# Redesigning an antibody Fv against a bacterial helix-turn-helix protein

The target, a helix-turn-helix domain-containing protein (residues written without a prefix): MKREIKPRMLSVDEAAGYIGLAAKTIRNRIGPKAITPFPVKPKRIGGRVLFDVKDLDAYLDMLPTT

The starting Fv (heavy chain H: and light chain L:, each numbered sequentially): VH: QVQLKESGPGLVAPSQSLSITCTVSGLDLNMVFFNWVRQPPGKGLEWLGMIHSEGIEAYNSTLKSRLSISKDNSKSQIFLKMNSLQTIDDARYYCVRLQIGYGWELYWGQGTLVTVSA VL: QAVVTQESALTTSPGETVTLTCRSSTGAVTERNYPNWVQEKPDHLFTGLIGATSNRNPGVPARFSGSLIGDKAALTITGAQTEDEAIYFCALLAKGRWVFGGGTKLTVL

This is the structural model for those sequences.
């Protein structure tokens, strides 16, 4: 039996690739000095900054279509 | 604690414009999606539009020509402007916020009553 | 344009389980419609209950739960209480726009 586990949580680099931004763009917006905080709240696990895929999907789905 | 307070004109003459301000405390507007929703007397809810955390706007398609939503981050304020009011626009108008990753909470202001008097 | 349909009224009794449903004219309701449930109490007091299908808002009693059942979003109240008498609206996201249902008046006798 094969078992596939798709990541539910993405690193900053993975999240950037998932939504079509440069990783630096997200990194610049999640630090304590960010002028324009990133609108999707990350989770912190063991010192790592991670994003829930469902939250990233919601961010994209709320963008209006023409 | 985060609070939303709508303030508006109360009475508006027909054919005039409506301006409502939602004042937000305890929150960075860049992290939040804001919606405007109205409830006519004795009726259900009607979504008017949204301003995305990035400043992108979306509107109810039947009302789009009359609506403008904007925000001023420095004042922590969200604005609704509606042109060419008619008596069918009588309603309580609500500012509603959503933050992604914060439990998906739609948090409602108390609303402000607008009456279009002939 | 999507039309979101809810039962106009339901009656239950304290301690009973009741389920409210939310249907879309454009097809089956899925997680990508982000079903939201909102409670209206007198006097025009709106409280968000459930977001994105099943996420209970902070402070919302555990008796409220959200799910997808068949083609519909559902709000279930397990062990209804008299204070749950209210109007319940669902909202669905489609193409970057929210559409509200007509609301369900829940009576608890």
């Amino acid at each position: 039996m094969k078992r596939e586990i798709k990541p539910r949580m993405l690193s900053v680099d993975e999240a950037a690739g998932y939504i079509g931004l440069a990783a630096k763009t997200i990194r610049n917006r999640i630090g304590p000095k960010a002028i324009t905080p990133f609108p999707v709240k990350p989770k912190r696990i063991g010192g790592r900054v991670l994003f829930d895929v469902k939250d990233l999907d919601a961010y994209l789905d709320m963008l209006p279509t023409t | 604690q985060v609070q939303l307070k709508e303030s508006g004109p109360g009475l508006v003459a027909p054919s005039q414009s409506l301006s409502i301000t939602c004042t937000v405390s305890g929150l960075d507007l860049n992290m939040v999606f804001f919606n405007w929703v109205r409830q006519p007397p004795g009726k259900g809810l009607e979504w008017l539009g949204m301003i995305h955390s990035e400043g992108i706007e979306a509107y109810n398609s039947t009302l789009k020509s009359r609506l403008s939503i904007s925000k001023d981050n420095s004042k922590s304020q969200i604005f609704l402007k509606m042109n060419s009011l008619q008596t069918i626009d009588d309603a309580r108008y609500y500012c509603v916020r959503l933050q992604i990753g914060y439990g998906w909470e739609l948090y409602w202001g108390q609303g402000t009553l607008v009456t279009v008097s002939a | 344009q999507a039309v979101v349909t809810q039962e106009s009224a339901l009656t239950t009794s304290p301690g009973e389980t009741v389920t409210l449903t939310c249907r879309s004219s454009t097809g089956a309701v899925t997680e990508r419609n982000y079903p939201n449930w909102v409670q209206e109490k007198p006097d025009h007091l709106f409280t968000g209950l459930i977001g994105a299908t099943s996420n209970r808002n902070p402070g919302v009693p555990a008796r409220f739960s959200g799910s997808l059942i068949g083609d519909k979003a559902a709000l279930t109240i397990t062990g209804a209480q008299t204070e749950d008498e209210a109007i319940y609206f669902c909202a669905l996201l489609a193409k970057g726009r929210w559409v509200f249902g007509g609301g369900t008046k829940l009576t608890v006798l």

Every structure and every effect on binding described here was computed, not measured in an experiment.

## 1. H:L98I + H:Y102R + L:Y34F

In CDR-H3, H:L98 packed on M62 and H:Y102 on K41. L:Y34, in CDR-L1, lay against the helical residues A58 and D61, hydrogen-bonding to D61 and the A58 backbone.

The mutant scored far below its parent, the starting design, and had no reliable pose. Phenylalanine lacks tyrosine's hydrogen-bonding hydroxyl, and arginine might repel K41, so either could have contributed.

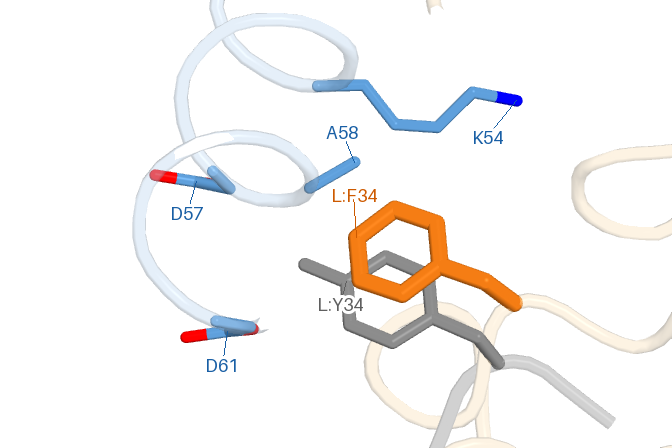
L:Y34F near K54, D57, A58 and D61, with the old side chain gray, the new one orange and target residues blue. Here and below, any dashes link polar atoms that lie close in one sampled model; the text goes by what most predictions agree on, which may be fewer bonds.

## 2. H:F33L + H:E57V + H:G101M + L:R32N

H:F33 (CDR-H1) packed on M62, while L:R32 (CDR-L1) rested on D57 and formed a salt bridge with D61. H:E57 only grazed P64, as H:G101 did K41 and D55.

Predicted affinity decreased, and the binder could not be placed with confidence. Asparagine cannot form a salt bridge, one plausible cost among the four changes.

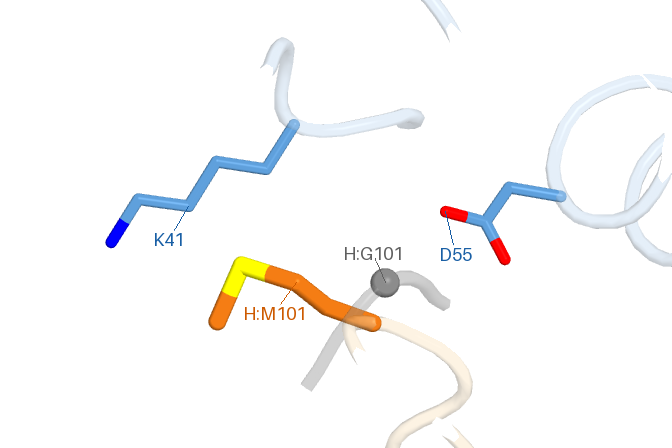
H:G101M beside K41 and D55.

## 3. H:N30T + H:H52P + L:R97Q

H:H52, in CDR-H2, packed on Y59 and L63. H:N30 skimmed the loop around P37, and L:R97 brushed T65.

The predicted effect was negative. H:T30 settled on P37 and H:F33 reached Y59, but H:P52 and L:Q97 held no steady contacts. H:E54 lost its hydrogen bond to Y59, and H:W104 left A58. Proline may have unsettled CDR-H2.

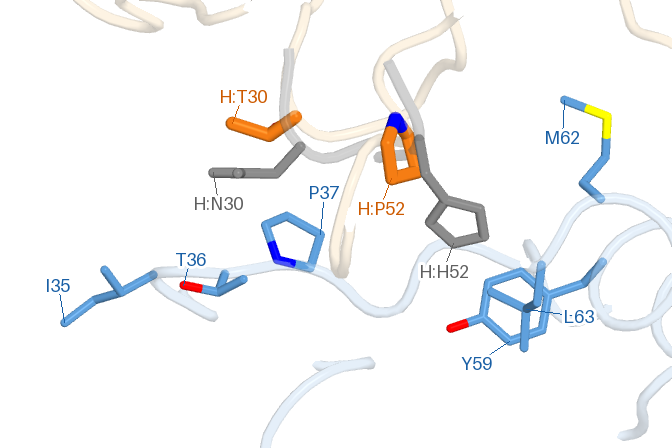
H:N30T + H:H52P with I35, T36, P37, Y59, M62 and L63.

## 4. H:L29E + H:H52N + L:N57E

Of these three residues, only H:H52 touched the target consistently, at Y59 and L63.

This combination was expected to help and became the parent. H:N52 hydrogen-bonded to Y59, while both new glutamates stayed clear of the target. H:N30 gained a bond to the F38 backbone and packing on P39, and H:M31 moved from P37 to V40, although H:M50 left M62 and H:I100 left D55. The new hydrogen bonds may have outweighed the lost packing.

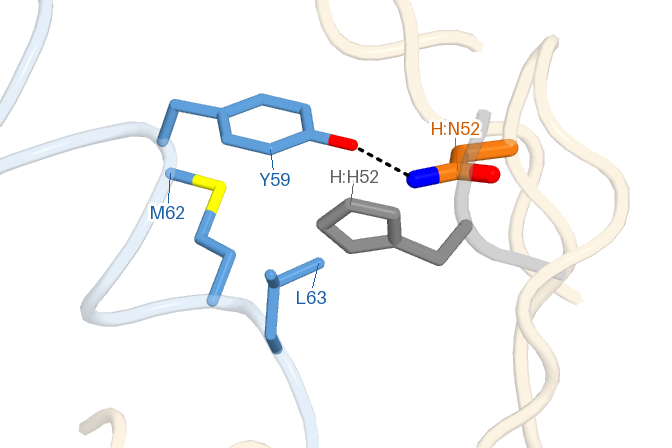
H:H52N next to Y59, M62 and L63.

## 5. L:R32Y + L:Y34L + L:L93I

All three original residues converged on D61: L:R32 by a salt bridge, L:Y34 by a hydrogen bond and L:L93 (CDR-L3) by packing that extended to M62.

Predicted affinity decreased sharply, and no dependable pose emerged. Taking two polar partners away from one aspartate was probably costly.

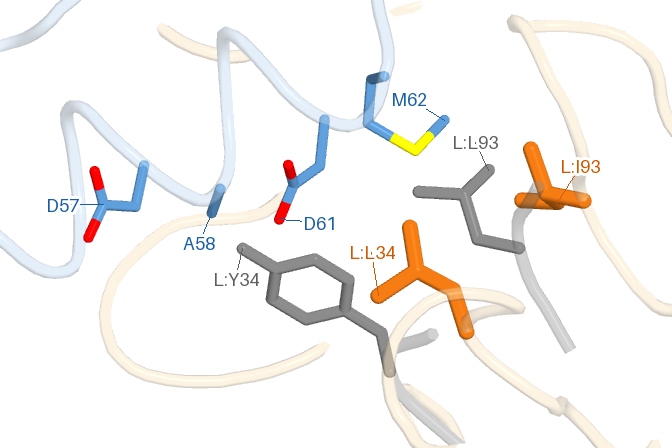
L:Y34L + L:L93I with D57, A58, D61 and M62.

## 6. H:M31G + H:E54R + L:Y34K

H:M31 packed on V40 and D55 and shared a backbone hydrogen bond with P39. H:E54 paired with R29 and rested on P39, while L:Y34 held A58 and D61.

This mutant fell far below the parent, with its placement unresolved. Glycine offers no side chain to pack, lysine has no ring, and arginine would face R29 with the same charge. Any of these could have mattered.

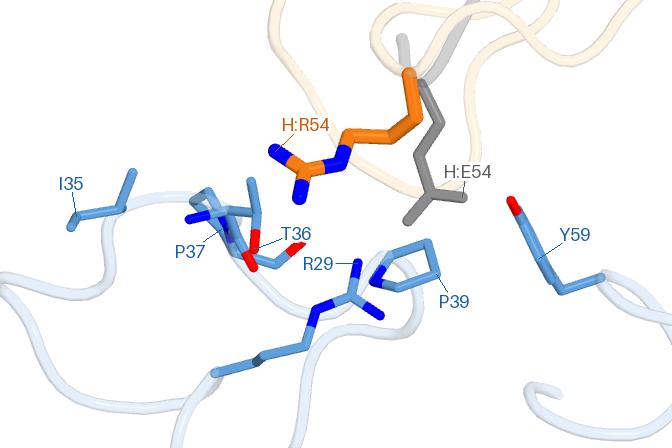
H:E54R, laid onto the parent's pose, with R29, P37, P39 and Y59.

## 7. H:F33V + H:N52E + H:G101I + L:K95R

H:F33 covered Y59 and M62, and H:N52 hydrogen-bonded to Y59. H:G101 made glancing contact with K43 and D55, and L:K95 with L63 through T65.

The changes were expected to hurt. H:V33 and H:E52 both packed on M62, but neither held Y59. H:I101 gained D55 and A58, and L:R95 gained T65, while H:N30 and H:M31 lost contacts along F38 to V40. The added packing apparently did not make up for those losses.

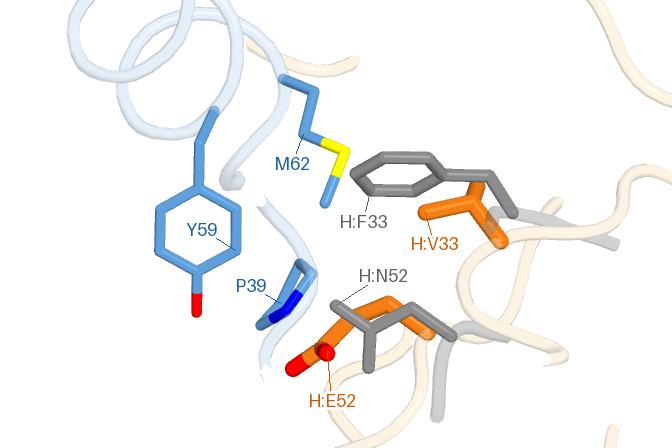
H:N52E + H:F33V near P39, Y59 and M62, with the parent laid onto the new pose.

## 8. H:Y102F + L:Y34F + L:R97W + L:W98D

H:Y102 leaned on K41, and L:Y34 bonded to A58 and D61. In CDR-L3, L:W98 just reached M62, and L:R97 had no stable partner.

The predicted effect was strongly negative, and the pose was uncertain. As in mutant 1, the L:Y34 hydroxyl was gone, though putting a charge near the nonpolar M62 was another possible cause.

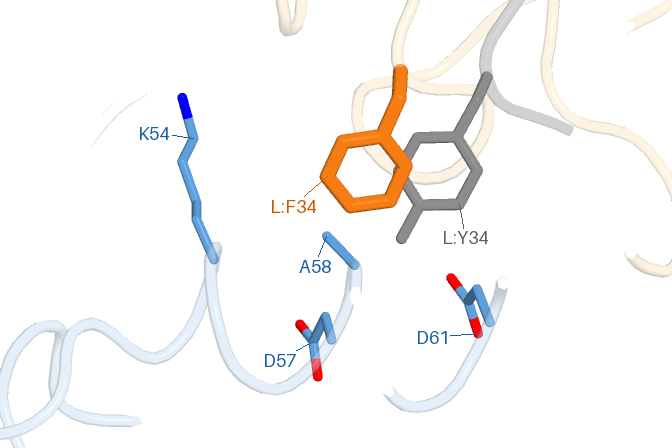
L:Y34F with K54, D57, A58 and D61.

## 9. H:G101R + L:R32N + L:Y34N

H:G101 sat at the fringe, near K43 and D55. L:R32 and L:Y34 together gripped D57, A58 and D61.

Predicted affinity decreased steeply, with no trustworthy model of the complex. Two short asparagines probably could not reach the helix as the longer originals had, and arginine may have crowded the nearby target lysines.

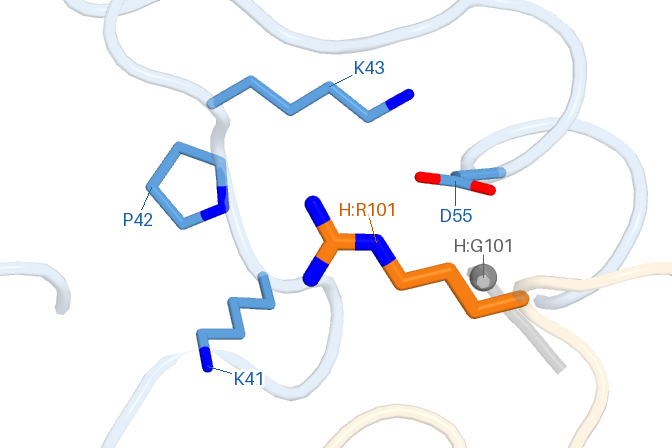
H:G101R alongside K41, P42, K43 and D55.

## 10. H:A58L + H:L98W + H:Y102E

H:A58 (CDR-H2) packed on P64, H:L98 on M62 and H:Y102 on K41.

The mutant scored about level with the parent, which was kept. H:L58 and H:W98 retained their partners, suggesting room for larger nonpolar groups, while H:E102 had no lasting contact. H:F33 and H:N52 lost Y59, and H:I56 lost L63. New packing by H:E54 on Y59, H:I100 on D55 and H:W104 on K54 may have compensated.

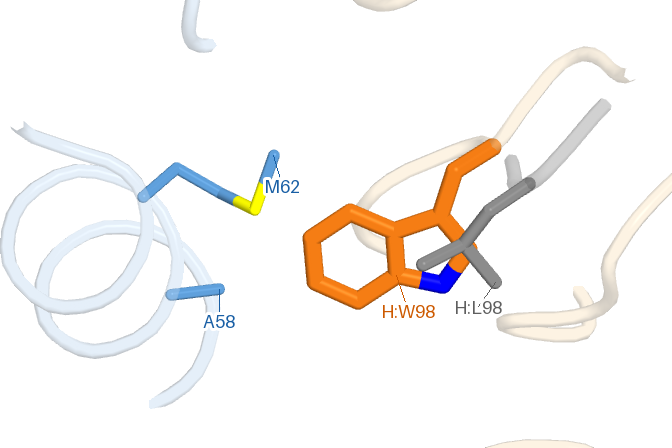
H:L98W beside A58 and M62.

## 11. H:N30S + H:E57R + L:Y34N

H:N30 bonded to the backbone of F38 and P39 and packed on P39 and K41. H:E57 grazed P64, and L:Y34 held A58 and D61.

Here the predicted effect was negative. H:S30 kept all but the P39 hydrogen bond, and H:R57 remained peripheral. L:N34, however, only brushed D61, and L:R32 slipped off D57. The weakened hold on the helix seemed the likeliest explanation.

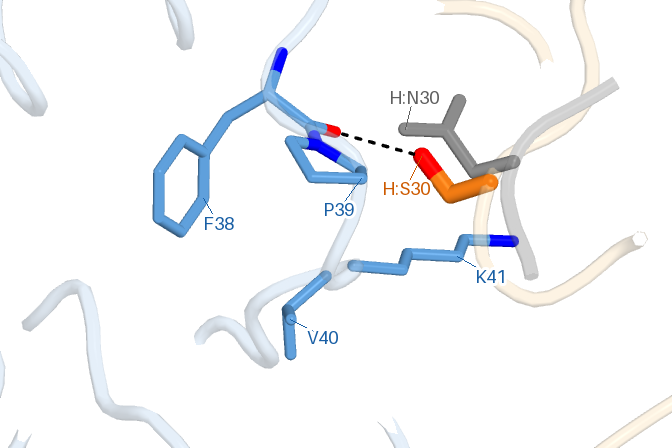
H:N30S against F38, P39, V40 and K41.

## 12. L:R32K + L:Y34D + L:L93Q

These changes replaced the trio around D61, which also contacted D57, A58 and M62.

The result scored below the parent. L:K32 preserved the salt bridge, L:Q93 stayed on M62, and L:G96 gained a backbone hydrogen bond to M62. L:D34 lost the tyrosine's bonds and only skimmed M62. Keeping the charge pair was apparently not enough, and an aspartate may have been unwelcome near D61.

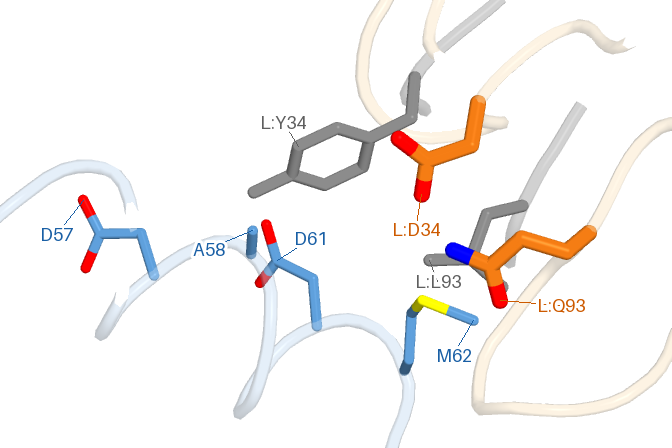
L:Y34D + L:L93Q near D57, A58, D61 and M62.

## 13. H:F33G + H:G101S + L:Y34F + L:G96R

H:F33 packed on Y59 and M62, and L:Y34 on A58 and D61. The glycines made only light contacts, H:G101 with K43 and D55, and L:G96 with D61 through P64.

The set was expected to hurt badly and gave no convincing pose. It removed an aromatic ring and a bonding hydroxyl while adding bulk near the target, leaving several possible causes.

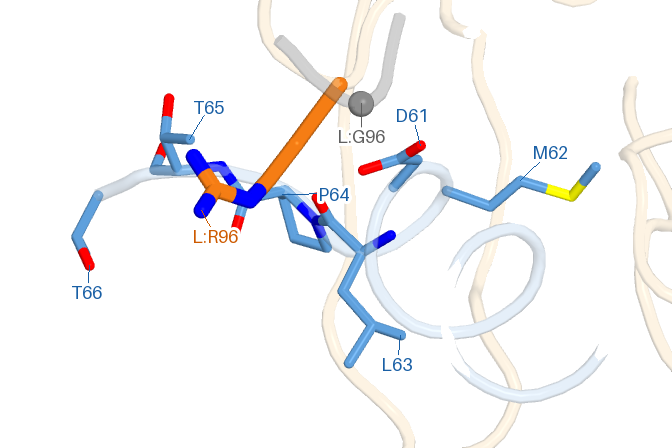
L:G96R, laid onto the parent's pose, beside target residues D61 through T66.

## 14. H:N30T + H:Y102D + L:A94H

H:N30 bonded to the F38 and P39 backbone, H:Y102 packed on K41, and L:A94 (CDR-L3) had no regular contact.

Predicted affinity increased, making this the new parent. H:T30 kept only packing on P39, H:D102 lay loosely near K41 and K43, and L:H94 stayed off the target. L:R97 gained a hydrogen bond to the T65 backbone. An acid near two lysines may have been favorable, but the contacts did not clearly explain the gain.

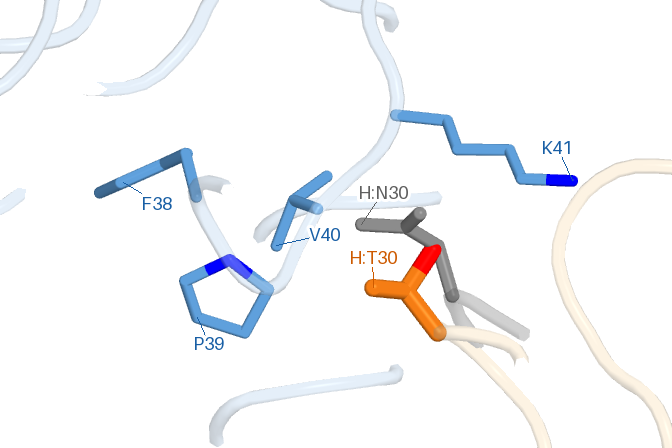
H:N30T with F38, P39, V40 and K41.

## 15. H:I56P + L:R32G + L:Y34R

H:I56, in CDR-H2, packed on L63 and P64, while L:R32 and L:Y34 supplied the polar contacts to D61.

The predicted effect was large and negative, and no pose could be trusted. Arginine at L:34 apparently could not stand in for both lost side chains, and proline may also have distorted CDR-H2.

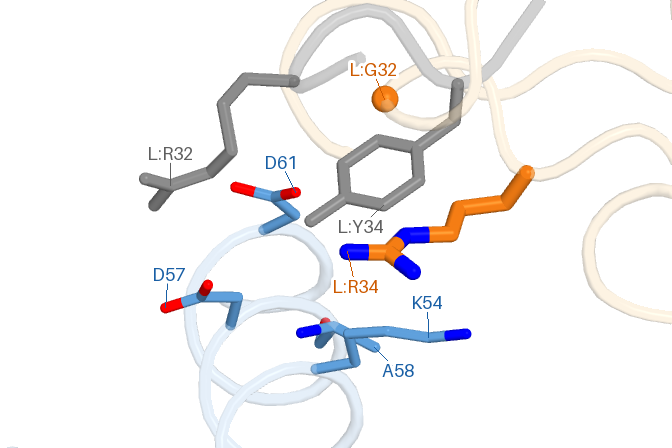
L:Y34R + L:R32G near K54, D57, A58 and D61.

## 16. H:M31V + H:F33Y + L:K95A

H:M31 packed on V40, D55 and Y59, and H:F33 on Y59 and M62. L:K95 lightly touched L63 through T65.

Predicted affinity was essentially unchanged, so the parent stayed. H:V31 packed on P39, V40 and K41, H:Y33 on P39 and M62, and the L:A95 backbone bonded to T65. H:N52 reached P39 and H:S53 reached P37, while H:T30 left P39. Contacts seemed to shift from helix to loop in an even trade.

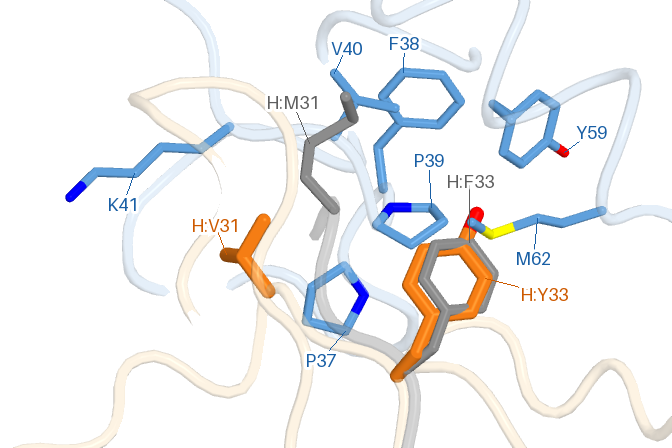
H:M31V + H:F33Y near P37 through K41, Y59 and M62, with the parent laid onto the new pose.

## 17. H:N52F + H:I100D + H:D102Y + L:W98F

H:I100, in CDR-H3, packed on A58, Y59 and M62, and L:W98 on M62. H:N52 now only brushed Y59 and L63, and H:D102 grazed K41 and K43.

The mutant scored far below the parent. L:F98 stayed on M62 and L:R32 added packing on D61, but none of the new heavy-chain residues held a contact. H:M31 lost D55, and L:R97 lost its T65 bond. Aspartate at H:100 probably suited that largely nonpolar patch poorly, though it was not tested alone.

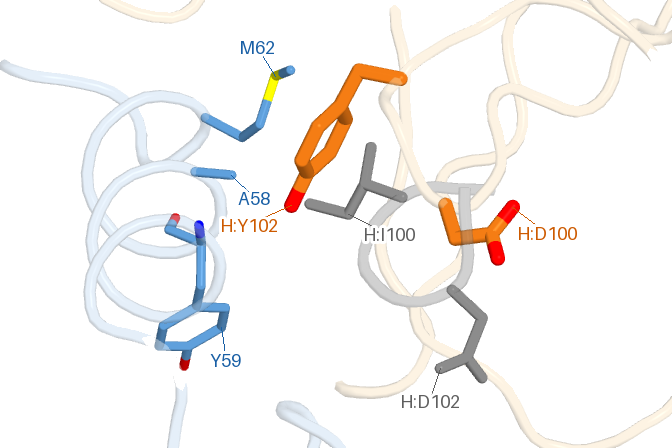
H:D102Y + H:I100D with A58, Y59 and M62, the parent laid onto the new pose.

## 18. H:S53P + H:A58S + H:G103N + L:K95R

H:A58 packed on P64, and L:K95 skimmed L63 through T65. Neither H:S53 (CDR-H2) nor H:G103 (CDR-H3) touched the target steadily.

The predicted effect was positive, and these changes were kept. H:P53 packed on P39, H:E29 reached P37, H:M31 reached K41, and H:M50 returned to M62. H:S58 and L:R95 made only faint contacts, H:N103 made no steady one, and L:R97 lost its T65 bond. Proline may have stiffened CDR-H2 while adding a nonpolar surface against P39.

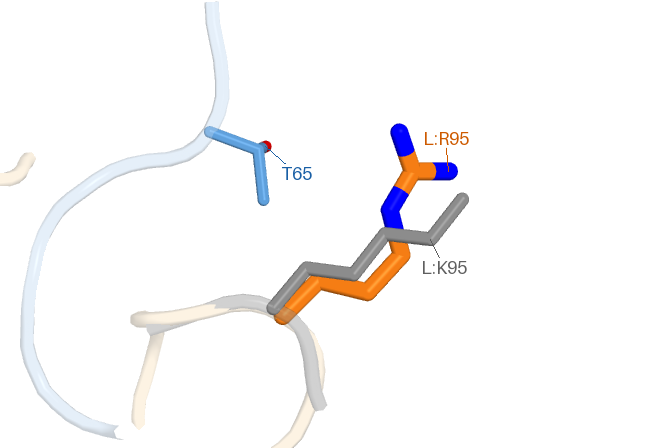
L:K95R beside T65.

## The final design

Mutant 18 was the best overall and carried the changes from mutants 4 and 14. It scored far above the starting design, with a moderately confident predicted interface.

Its sequence: VH: QVQLKESGPGLVAPSQSLSITCTVSGLDETMVFFNWVRQPPGKGLEWLGMINPEGIESYNSTLKSRLSISKDNSKSQIFLKMNSLQTIDDARYYCVRLQIGDNWELYWGQGTLVTVSA VL: QAVVTQESALTTSPGETVTLTCRSSTGAVTERNYPNWVQEKPDHLFTGLIGATSNREPGVPARFSGSLIGDKAALTITGAQTEDEAIYFCALLHRGRWVFGGGTKLTVL

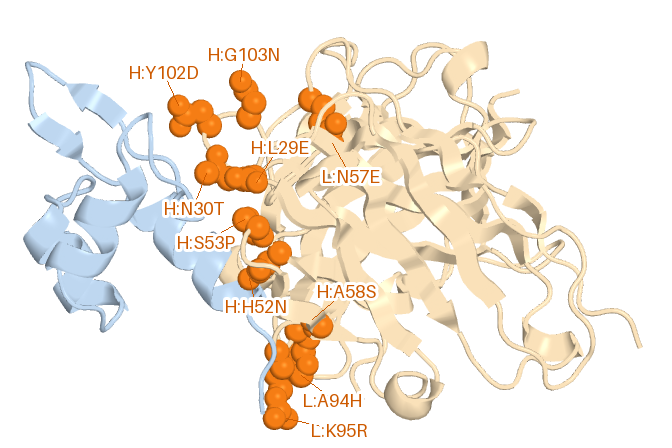
The final complex, with the target pale blue, the binder pale orange and side chains that differ from the start as orange spheres.

## What this target wants

The predictions favored tyrosine at L:34, bonding to D61 and the A58 backbone, beside a positive residue at L:32 that paired with D61. Every mutant that replaced L:Y34 scored lower, even with phenylalanine, although other changes always came with it.

They also favored nonpolar side chains around M62, supplied by H:F33, H:M50, H:L98, H:W104, L:L93 and L:W98, with H:I56 covering L63 and P64. The loop from P37 to K41 took close packing from H:E29, H:T30, H:M31 and H:P53, plus a backbone hydrogen bond from H:M31. Acids suited the basic residues: H:E54 paired with R29 while bonding to Y59, and H:D102 ended up paired with K43, though close to the like-charged D52.

The changes to avoid, judging from combined mutants, were stripping D61 of its polar partners, reversing the charge at H:54, shrinking H:F33, placing an acid at H:100, and putting proline at H:52 or H:56.